# Substitutions in a minibinder against a Flavobacterium acetyltransferase

The target is a GNAT-family acetyltransferase from Flavobacterium.

Target sequence: MITIEEARTEHVQPIVKLWKALMDIHKEMDAEFFKDTDFWVEEYETTISETIELAFSDRKVFVALENEVVVGYATIYIERFAMVLYNSDPLFVIGDMMIEEQFRKQGIGELFIAEAKKMAKEFSVKKLMLHVFAKNQIAYQYFKQHGFEDMMCQMMMQVE

Starting binder, 91 residues: GATLTEADDEDDTENTKTVILTIGSYYVKAILVRDGDKGVFVDAKLYRKGSDEPLAEKDMYIEVNPDDYEELMDLLKIDLMALYARAFSPY

Predicted starting complex, target first:
Amino acid sequence: MITIEEARTEHVQPIVKLWKALMDIHKEMDAEFFKDTDFWVEEYETTISETIELAFSDRKVFVALENEVVVGYATIYIERFAMVLYNSDPLFVIGDMMIEEQFRKQGIGELFIAEAKKMAKEFSVKKLMLHVFAKNQIAYQYFKQHGFEDMMCQMMMQVE
Amino acid sequence: GATLTEADDEDDTENTKTVILTIGSYYVKAILVRDGDKGVFVDAKLYRKGSDEPLAEKDMYIEVNPDDYEELMDLLKIDLMALYARAFSPY
Repeated sequence: MITIEEARTEHVQPIVKLWKALMDIHKEMDAEFFKDTDFWVEEYETTISETIELAFSDRKVFVALENEVVVGYATIYIERFAMVLYNSDPLFVIGDMMIEEQFRKQGIGELFIAEAKKMAKEFSVKKLMLHVFAKNQIAYQYFKQHGFEDMMCQMMMQVE
Repeated sequence: GATLTEADDEDDTENTKTVILTIGSYYVKAILVRDGDKGVFVDAKLYRKGSDEPLAEKDMYIEVNPDDYEELMDLLKIDLMALYARAFSPY
């Protein structure tokens, strides 16, 4: 049975492992753009551990558990477009979402989105946002099917 | 928690102020430049305590009269915390 919970200190190591796998997936998609992350593992561990321990109301880490084993995580936090030309009303961001390969397509992603919607309602925030790497077409189509619409595309061209 | 404080910086001018958001082992140093009564431009850098190399940085604009200090600090805290929150995201 899969449950979603706010992460606790004991979940830090499994989350770090999933984060590394998430970064490895992106590096496989574009090895020139994404660097090796081994140097940053301890730094990430500190960052995520302190995020969990400080227990902010508007910045949370969730884990998906099967029989008390972490099989996925998501980060959800408040943000604004603090820019001259943009609407700066608060919105919630789904920052990371990583689910173990063998547990995908079992509705875990929808459970994380539901937690984000719940936080948005608690804060009277009207929008959710996320970023998805363009080459990750499986994730892109998944989010489109679950109510997300394109907002902006960042494109690159090789010049030599 | 996270604690937002003004820094006493000798390089500050009448339109420039330095603010520090402290988050556990990290801090965000923000330089605010006043845009009249309309808002502030913000240059923000995230650091690990004890390191002089920034982990992330971002330019921002907060559209609030800077004399509305409580509102400015509330918005600034949200915006500086976002730099911390996304520092190790692939995006």

The site spans helical residues such as the target's Trp19, Trp40, Thr47 and Glu50, strand residues such as Arg59, Tyr77 and Glu79, and loops including His131 to Phe133. All structures and binding changes here are computed, not measured. Each variant is made from, and compared with, the best design so far. Substitutions always name binder residues.

## Variant 1

Problem: The binder's helical Ile78 packs against the target's own Ile78. Is binding predicted to improve with Ile78 to Val?

Solution: No, it worsens. The binder cannot be placed reliably; the shorter side chain may leave a gap.

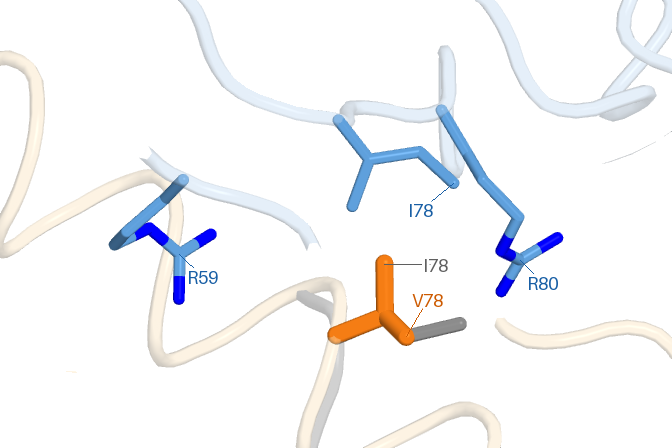
Ile78 to Val near target Arg59, Ile78 and Arg80, with the old side chain gray, the new orange and target residues blue. Throughout, dashed lines are the polar contacts of just the one model drawn; the text goes by what most predictions agree on, which may be fewer bonds.

## Variant 2

Problem: Loop residue Phe88 touches target Trp19, Trp40, Glu43, Tyr44 and Thr47, and its backbone hydrogen-bonds to Trp19. Can Phe88 to Met be expected to benefit engagement?

Solution: No, it is predicted to be detrimental. The modelled placement is uncertain, so contacts offer no explanation.

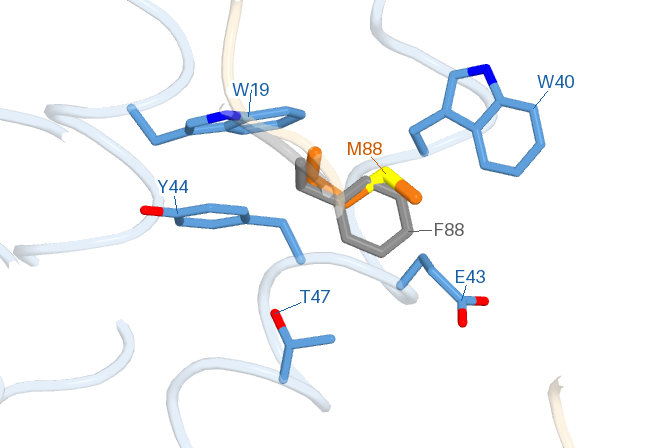
Phe88 to Met beside target Trp19, Trp40 and Tyr44.

## Variant 3

Problem: Strand residue Asp59 grazes target Met83, while loop residue Pro90 rests on target Leu22, Met23 and His26. How do Asp59 to Asn and Pro90 to Met change predicted affinity?

Solution: They probably lower it. Asn59 makes no lasting contact. Met90 adds target Phe34, but binder Tyr26 and Tyr84 lose hydrogen bonds. Removing proline's rigidity may shift the binder, though neither substitution is isolated.

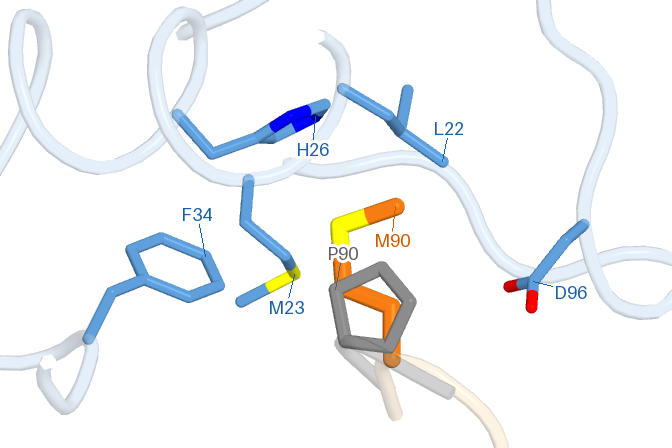
Pro90 to Met near target Leu22, Met23, His26 and Phe34.

## Variant 4

Problem: Helical Tyr84 lies against target Thr47, hydrogen-bonding to its backbone and to Thr51. Does Tyr84 to Phe give better modelled binding?

Solution: No, worse. No dependable pose emerges, plausibly because phenylalanine lacks a hydrogen-bond donor for these threonines.

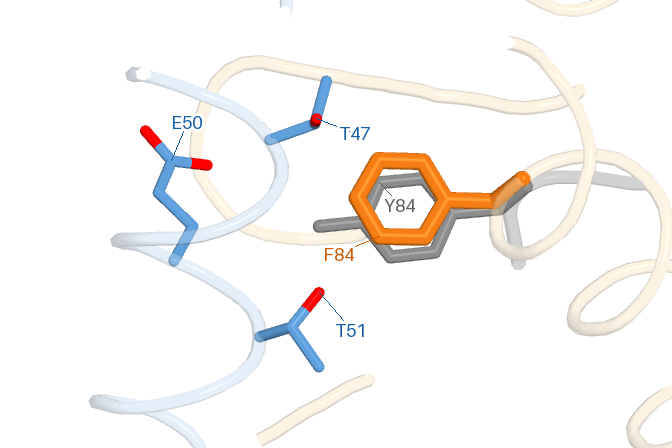
Tyr84 to Phe beside target Thr47, Glu50 and Thr51.

## Variant 5

Problem: The terminal Tyr91 packs against target His131, Val132 and Phe133. Is Tyr91 to Ser expected to benefit engagement?

Solution: No, the prediction is strongly detrimental, with no well-defined binding position. Serine is probably too small and polar for this largely hydrophobic patch.

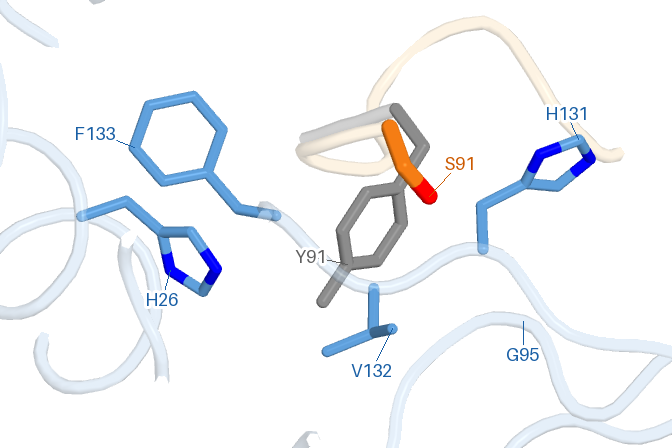
Tyr91 to Ser near target His131, Val132 and Phe133.

## Variant 6

Problem: Pro90 contacts target Leu22, Met23 and His26, and Tyr91 the target's His131 loop. What do Pro90 to Met and Tyr91 to Asn do to predicted affinity?

Solution: They probably lower it, and the pose becomes unreliable. A looser tail or a polar end residue could be responsible.

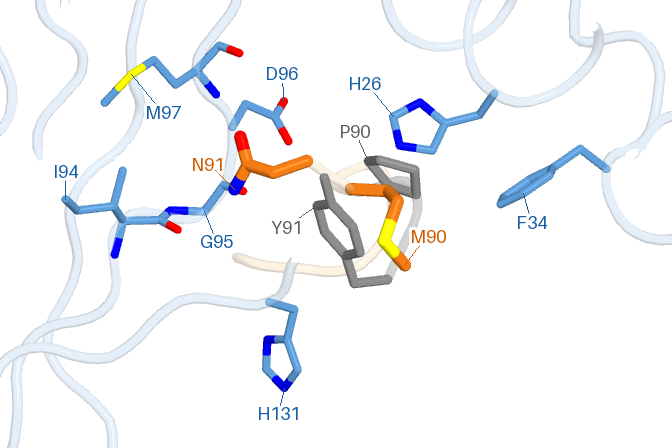
Pro90 to Met and Tyr91 to Asn, laid onto the earlier design's pose, near target His26, Phe34 and His131.

## Variant 7

Problem: Tyr91 sits against target His131, Val132 and Phe133. Is the binder predicted to bind better with Tyr91 to Ile?

Solution: Yes, better, and the substitution is kept. Ile91 retains those partners and adds target Phe34, while binder Met60 meets target Ala82. The patch seems to need hydrophobic bulk without needing a ring.

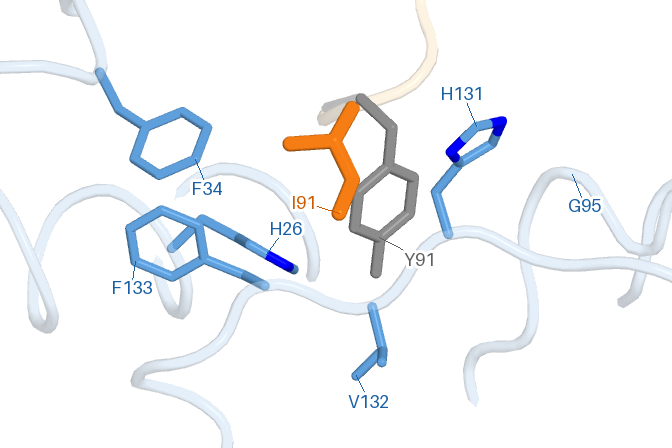
Tyr91 to Ile among target Phe34, His131, Val132 and Phe133.

## Variant 8

Problem: Tyr84 hydrogen-bonds to target Thr47 and Thr51 and now touches target Arg59; Ile91 occupies the patch at target Phe34 and Phe133. Are Tyr84 to Arg and Ile91 to Leu expected to benefit engagement?

Solution: Yes, they are predicted to be beneficial, and both carry forward. Arg84 gives up the Thr47 bond, keeps Thr51 and forms a salt bridge with target Glu50. Leu91 retains isoleucine's partners, and binder Ser89 gains a hydrogen bond to the backbone of target Gly95. The charge pairing may help, but credit cannot be divided.

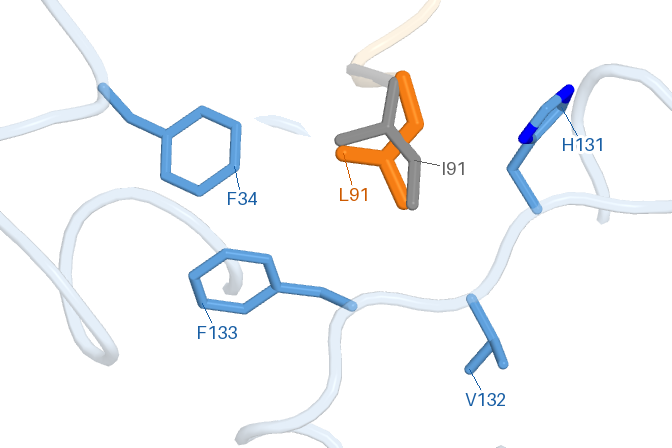
Ile91 to Leu among target Phe34, His131, Val132 and Phe133.

## Variant 9

Problem: The binder's helical Ala82 packs against target Glu79. How does Ala82 to His change predicted affinity?

Solution: It probably lowers it sharply. The complex cannot be modelled with confidence, suggesting that the ring lacks room where the helix approaches the target's strand.

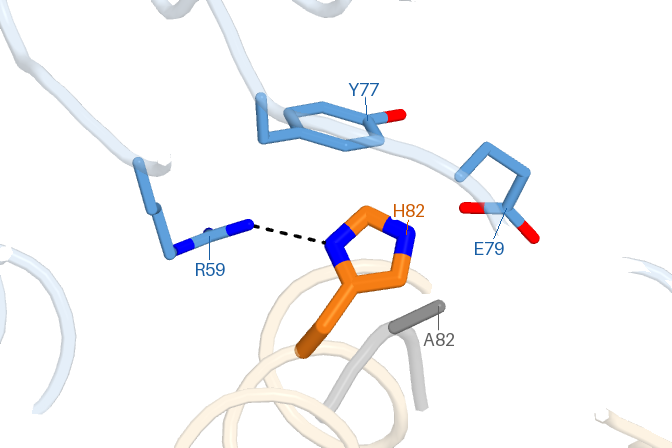
Ala82 to His near target Arg59, Tyr77 and Glu79.

## Variant 10

Problem: Strand residue Tyr61 hydrogen-bonds backbone to backbone with target Ala82 and touches target Met83 and Val84. Does modelled binding improve with Tyr61 to Phe?

Solution: No, it is about the same, so Tyr61 stays. Phenylalanine preserves these contacts, implying that the hydroxyl contributes little.

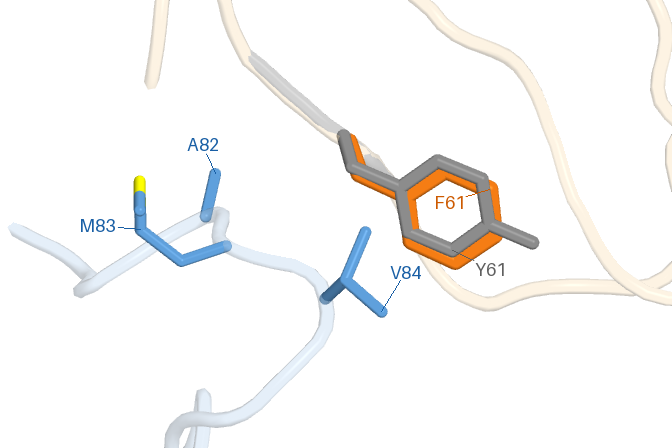
Tyr61 to Phe beside target Ala82, Met83 and Val84.

## Variant 11

Problem: Loop residue Ser25 hydrogen-bonds to target Glu50 through backbone and side chain; strand residue Phe41 just brushes target Val84. Should Ser25 to His and Phe41 to His be expected to help engagement?

Solution: No, the pair is predicted to be detrimental. His25 keeps both bonds and adds target Thr46, while His41 has no consistent target partner. These contacts do not explain the decline.

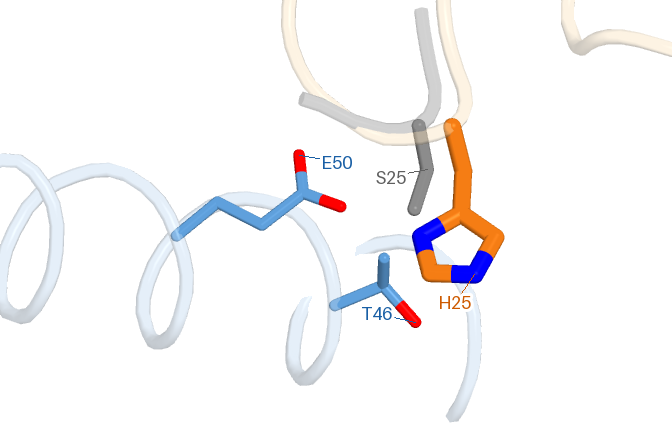
Ser25 to His beside target Thr46 and Glu50.

## Variant 12

Problem: Helical Ala85 rests on target Tyr77. How does Ala85 to Asp affect predicted affinity?

Solution: It probably raises it, and the substitution is kept. Asp85 still touches Tyr77, and now packs and forms a salt bridge with target Arg59. Matching that positive charge apparently outweighs the loss of binder Arg84's bridge to target Glu50.

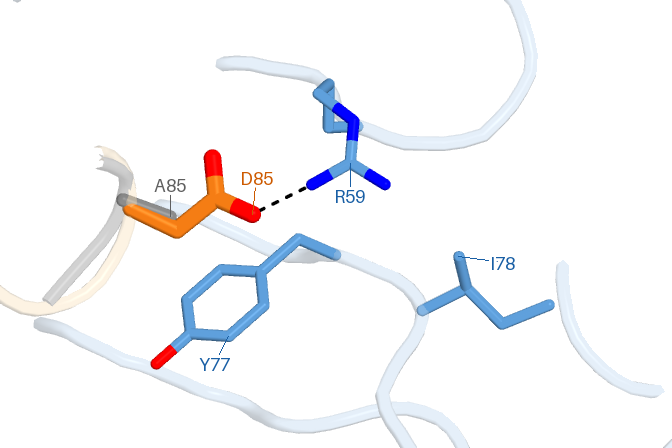
Ala85 to Asp near target Arg59 and Tyr77.

## Variant 13

Problem: Strand residue Leu55 touches target Trp40. Helical Arg86 forms a salt bridge with target Glu79 and hydrogen-bonds to target His131. Is binding predicted to improve with Leu55 to Tyr and Arg86 to Glu?

Solution: No, it worsens. Tyr55 adds a hydrogen bond to target Glu43, but Glu86 loses arginine's bonds and places negative charge beside Glu79. Repulsion is a likely contributor, although the substitutions come together.

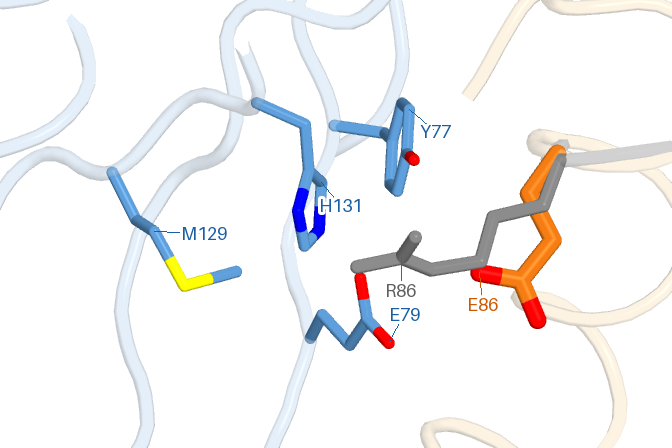
Arg86 to Glu near target Tyr77, Glu79 and His131.

## Variant 14

Problem: Loop residue Thr13 has no persistent target contact. Can Thr13 to Ser be expected to benefit engagement?

Solution: No, it is predicted to be inconsequential and is not kept. Serine likewise stays clear of the target, presumably leaving the interface undisturbed.

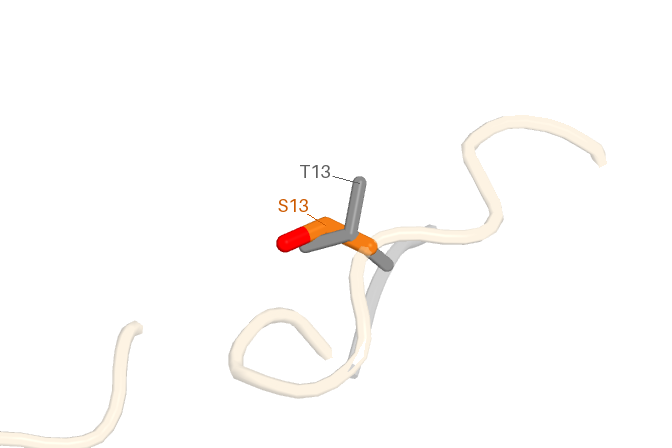
Thr13 to Ser, with no target residue close enough to draw.

## Variant 15

Problem: Arg86 bonds to target Glu79 and His131. How does Arg86 to Ile change predicted affinity?

Solution: It probably lowers it. Ile86 packs on target Tyr77 but loses both bonds, and the return of binder Arg84's bridge to target Glu50 does not compensate. Since a neutral replacement also falls short, arginine's own interactions seem valuable.

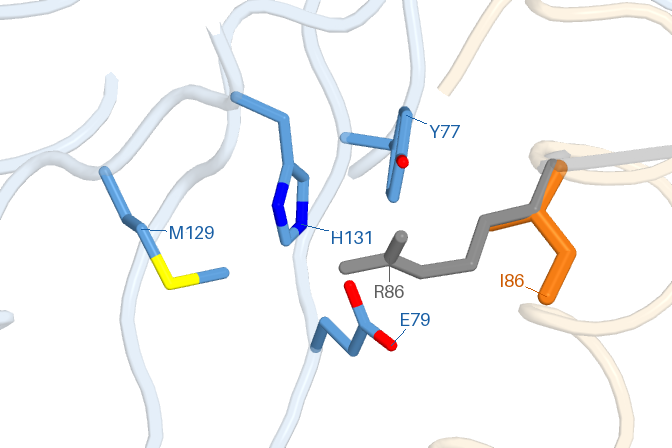
Arg86 to Ile near target Tyr77, Glu79 and His131.

## Variant 16

Problem: Arg84 now hydrogen-bonds to target Thr51 and the Thr47 backbone; Phe88 sits among target Trp19, Trp40, Glu43, Tyr44 and Thr47. Do Arg84 to Lys and Phe88 to Leu give better modelled binding?

Solution: No, about the same, and neither is kept. Lys84 preserves both hydrogen bonds. Leu88 retains the backbone bond to Trp19 but stops packing against Trp19 and Thr47. New contacts elsewhere, including binder Ile23 on target Phe56, may offset that.

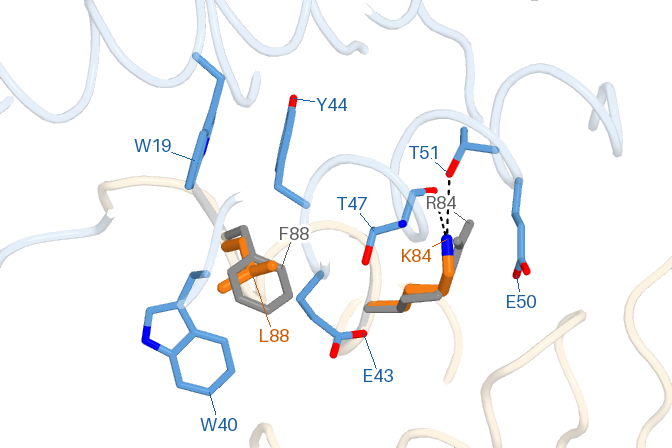
Arg84 to Lys and Phe88 to Leu near target Trp19, Trp40, Thr47 and Thr51.

## Variant 17

Problem: Phe88 still contacts target Trp19, Trp40, Glu43, Tyr44 and Thr47. In the present design, is Phe88 to Met expected to benefit engagement?

Solution: No, it is predicted to be inconsequential, so Phe88 stays. Met88 keeps the backbone bond to Trp19 and packs on Trp40, Glu43 and Tyr44. The same substitution fared worse in variant 2; perhaps the changes adopted since then steady the interface enough to tolerate it.

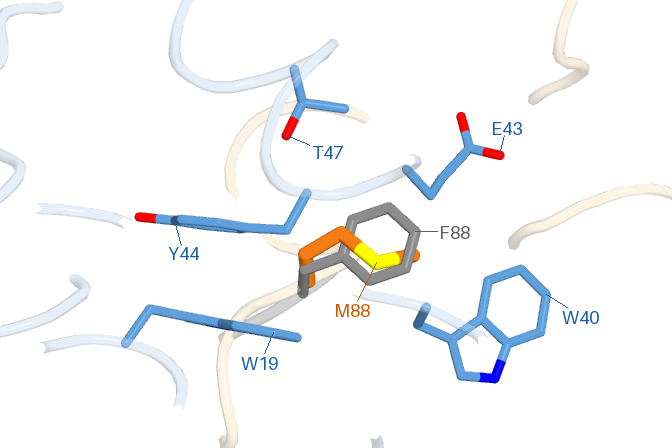
Phe88 to Met among target Trp19, Trp40, Glu43 and Tyr44.

## The resulting design

The best design overall is variant 12, which differs from the start by Tyr84 to Arg, Ala85 to Asp and Tyr91 to Leu. Its predicted binding is far better, and its interface is modelled with confidence.

Final sequence: GATLTEADDEDDTENTKTVILTIGSYYVKAILVRDGDKGVFVDAKLYRKGSDEPLAEKDMYIEVNPDDYEELMDLLKIDLMALRDRAFSPL

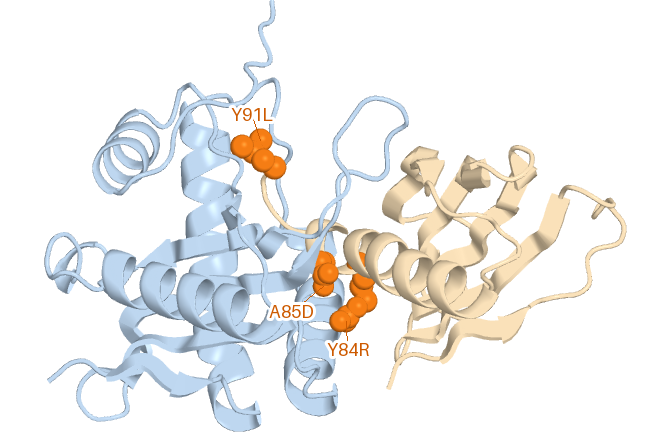
The whole final complex, with the target pale blue, the binder pale orange and side chains that differ from the start as orange spheres.

## What this target wants

The predictions favor a binder helix that complements the target's polar groups: Asp85 against target Arg59, Arg86 against target Glu79, and a hydrogen-bond donor at binder position 84 for target Thr47 and Thr51. Along that helix, they favor keeping Ile78 and a small residue at 82.

In the binder's tail, they favor isoleucine or leucine at 91 against target Phe34 and Phe133. Position 88 suits a large hydrophobic residue, with phenylalanine the safest across designs. Pro90 is worth retaining, though it is never changed alone. On the binder's strand, position 61 accepts tyrosine or phenylalanine.

The predictions disfavor shortening binder Ile78, adding bulk at 82, removing the donor at 84, making 86 acidic or hydrophobic, and placing a small polar residue at 91.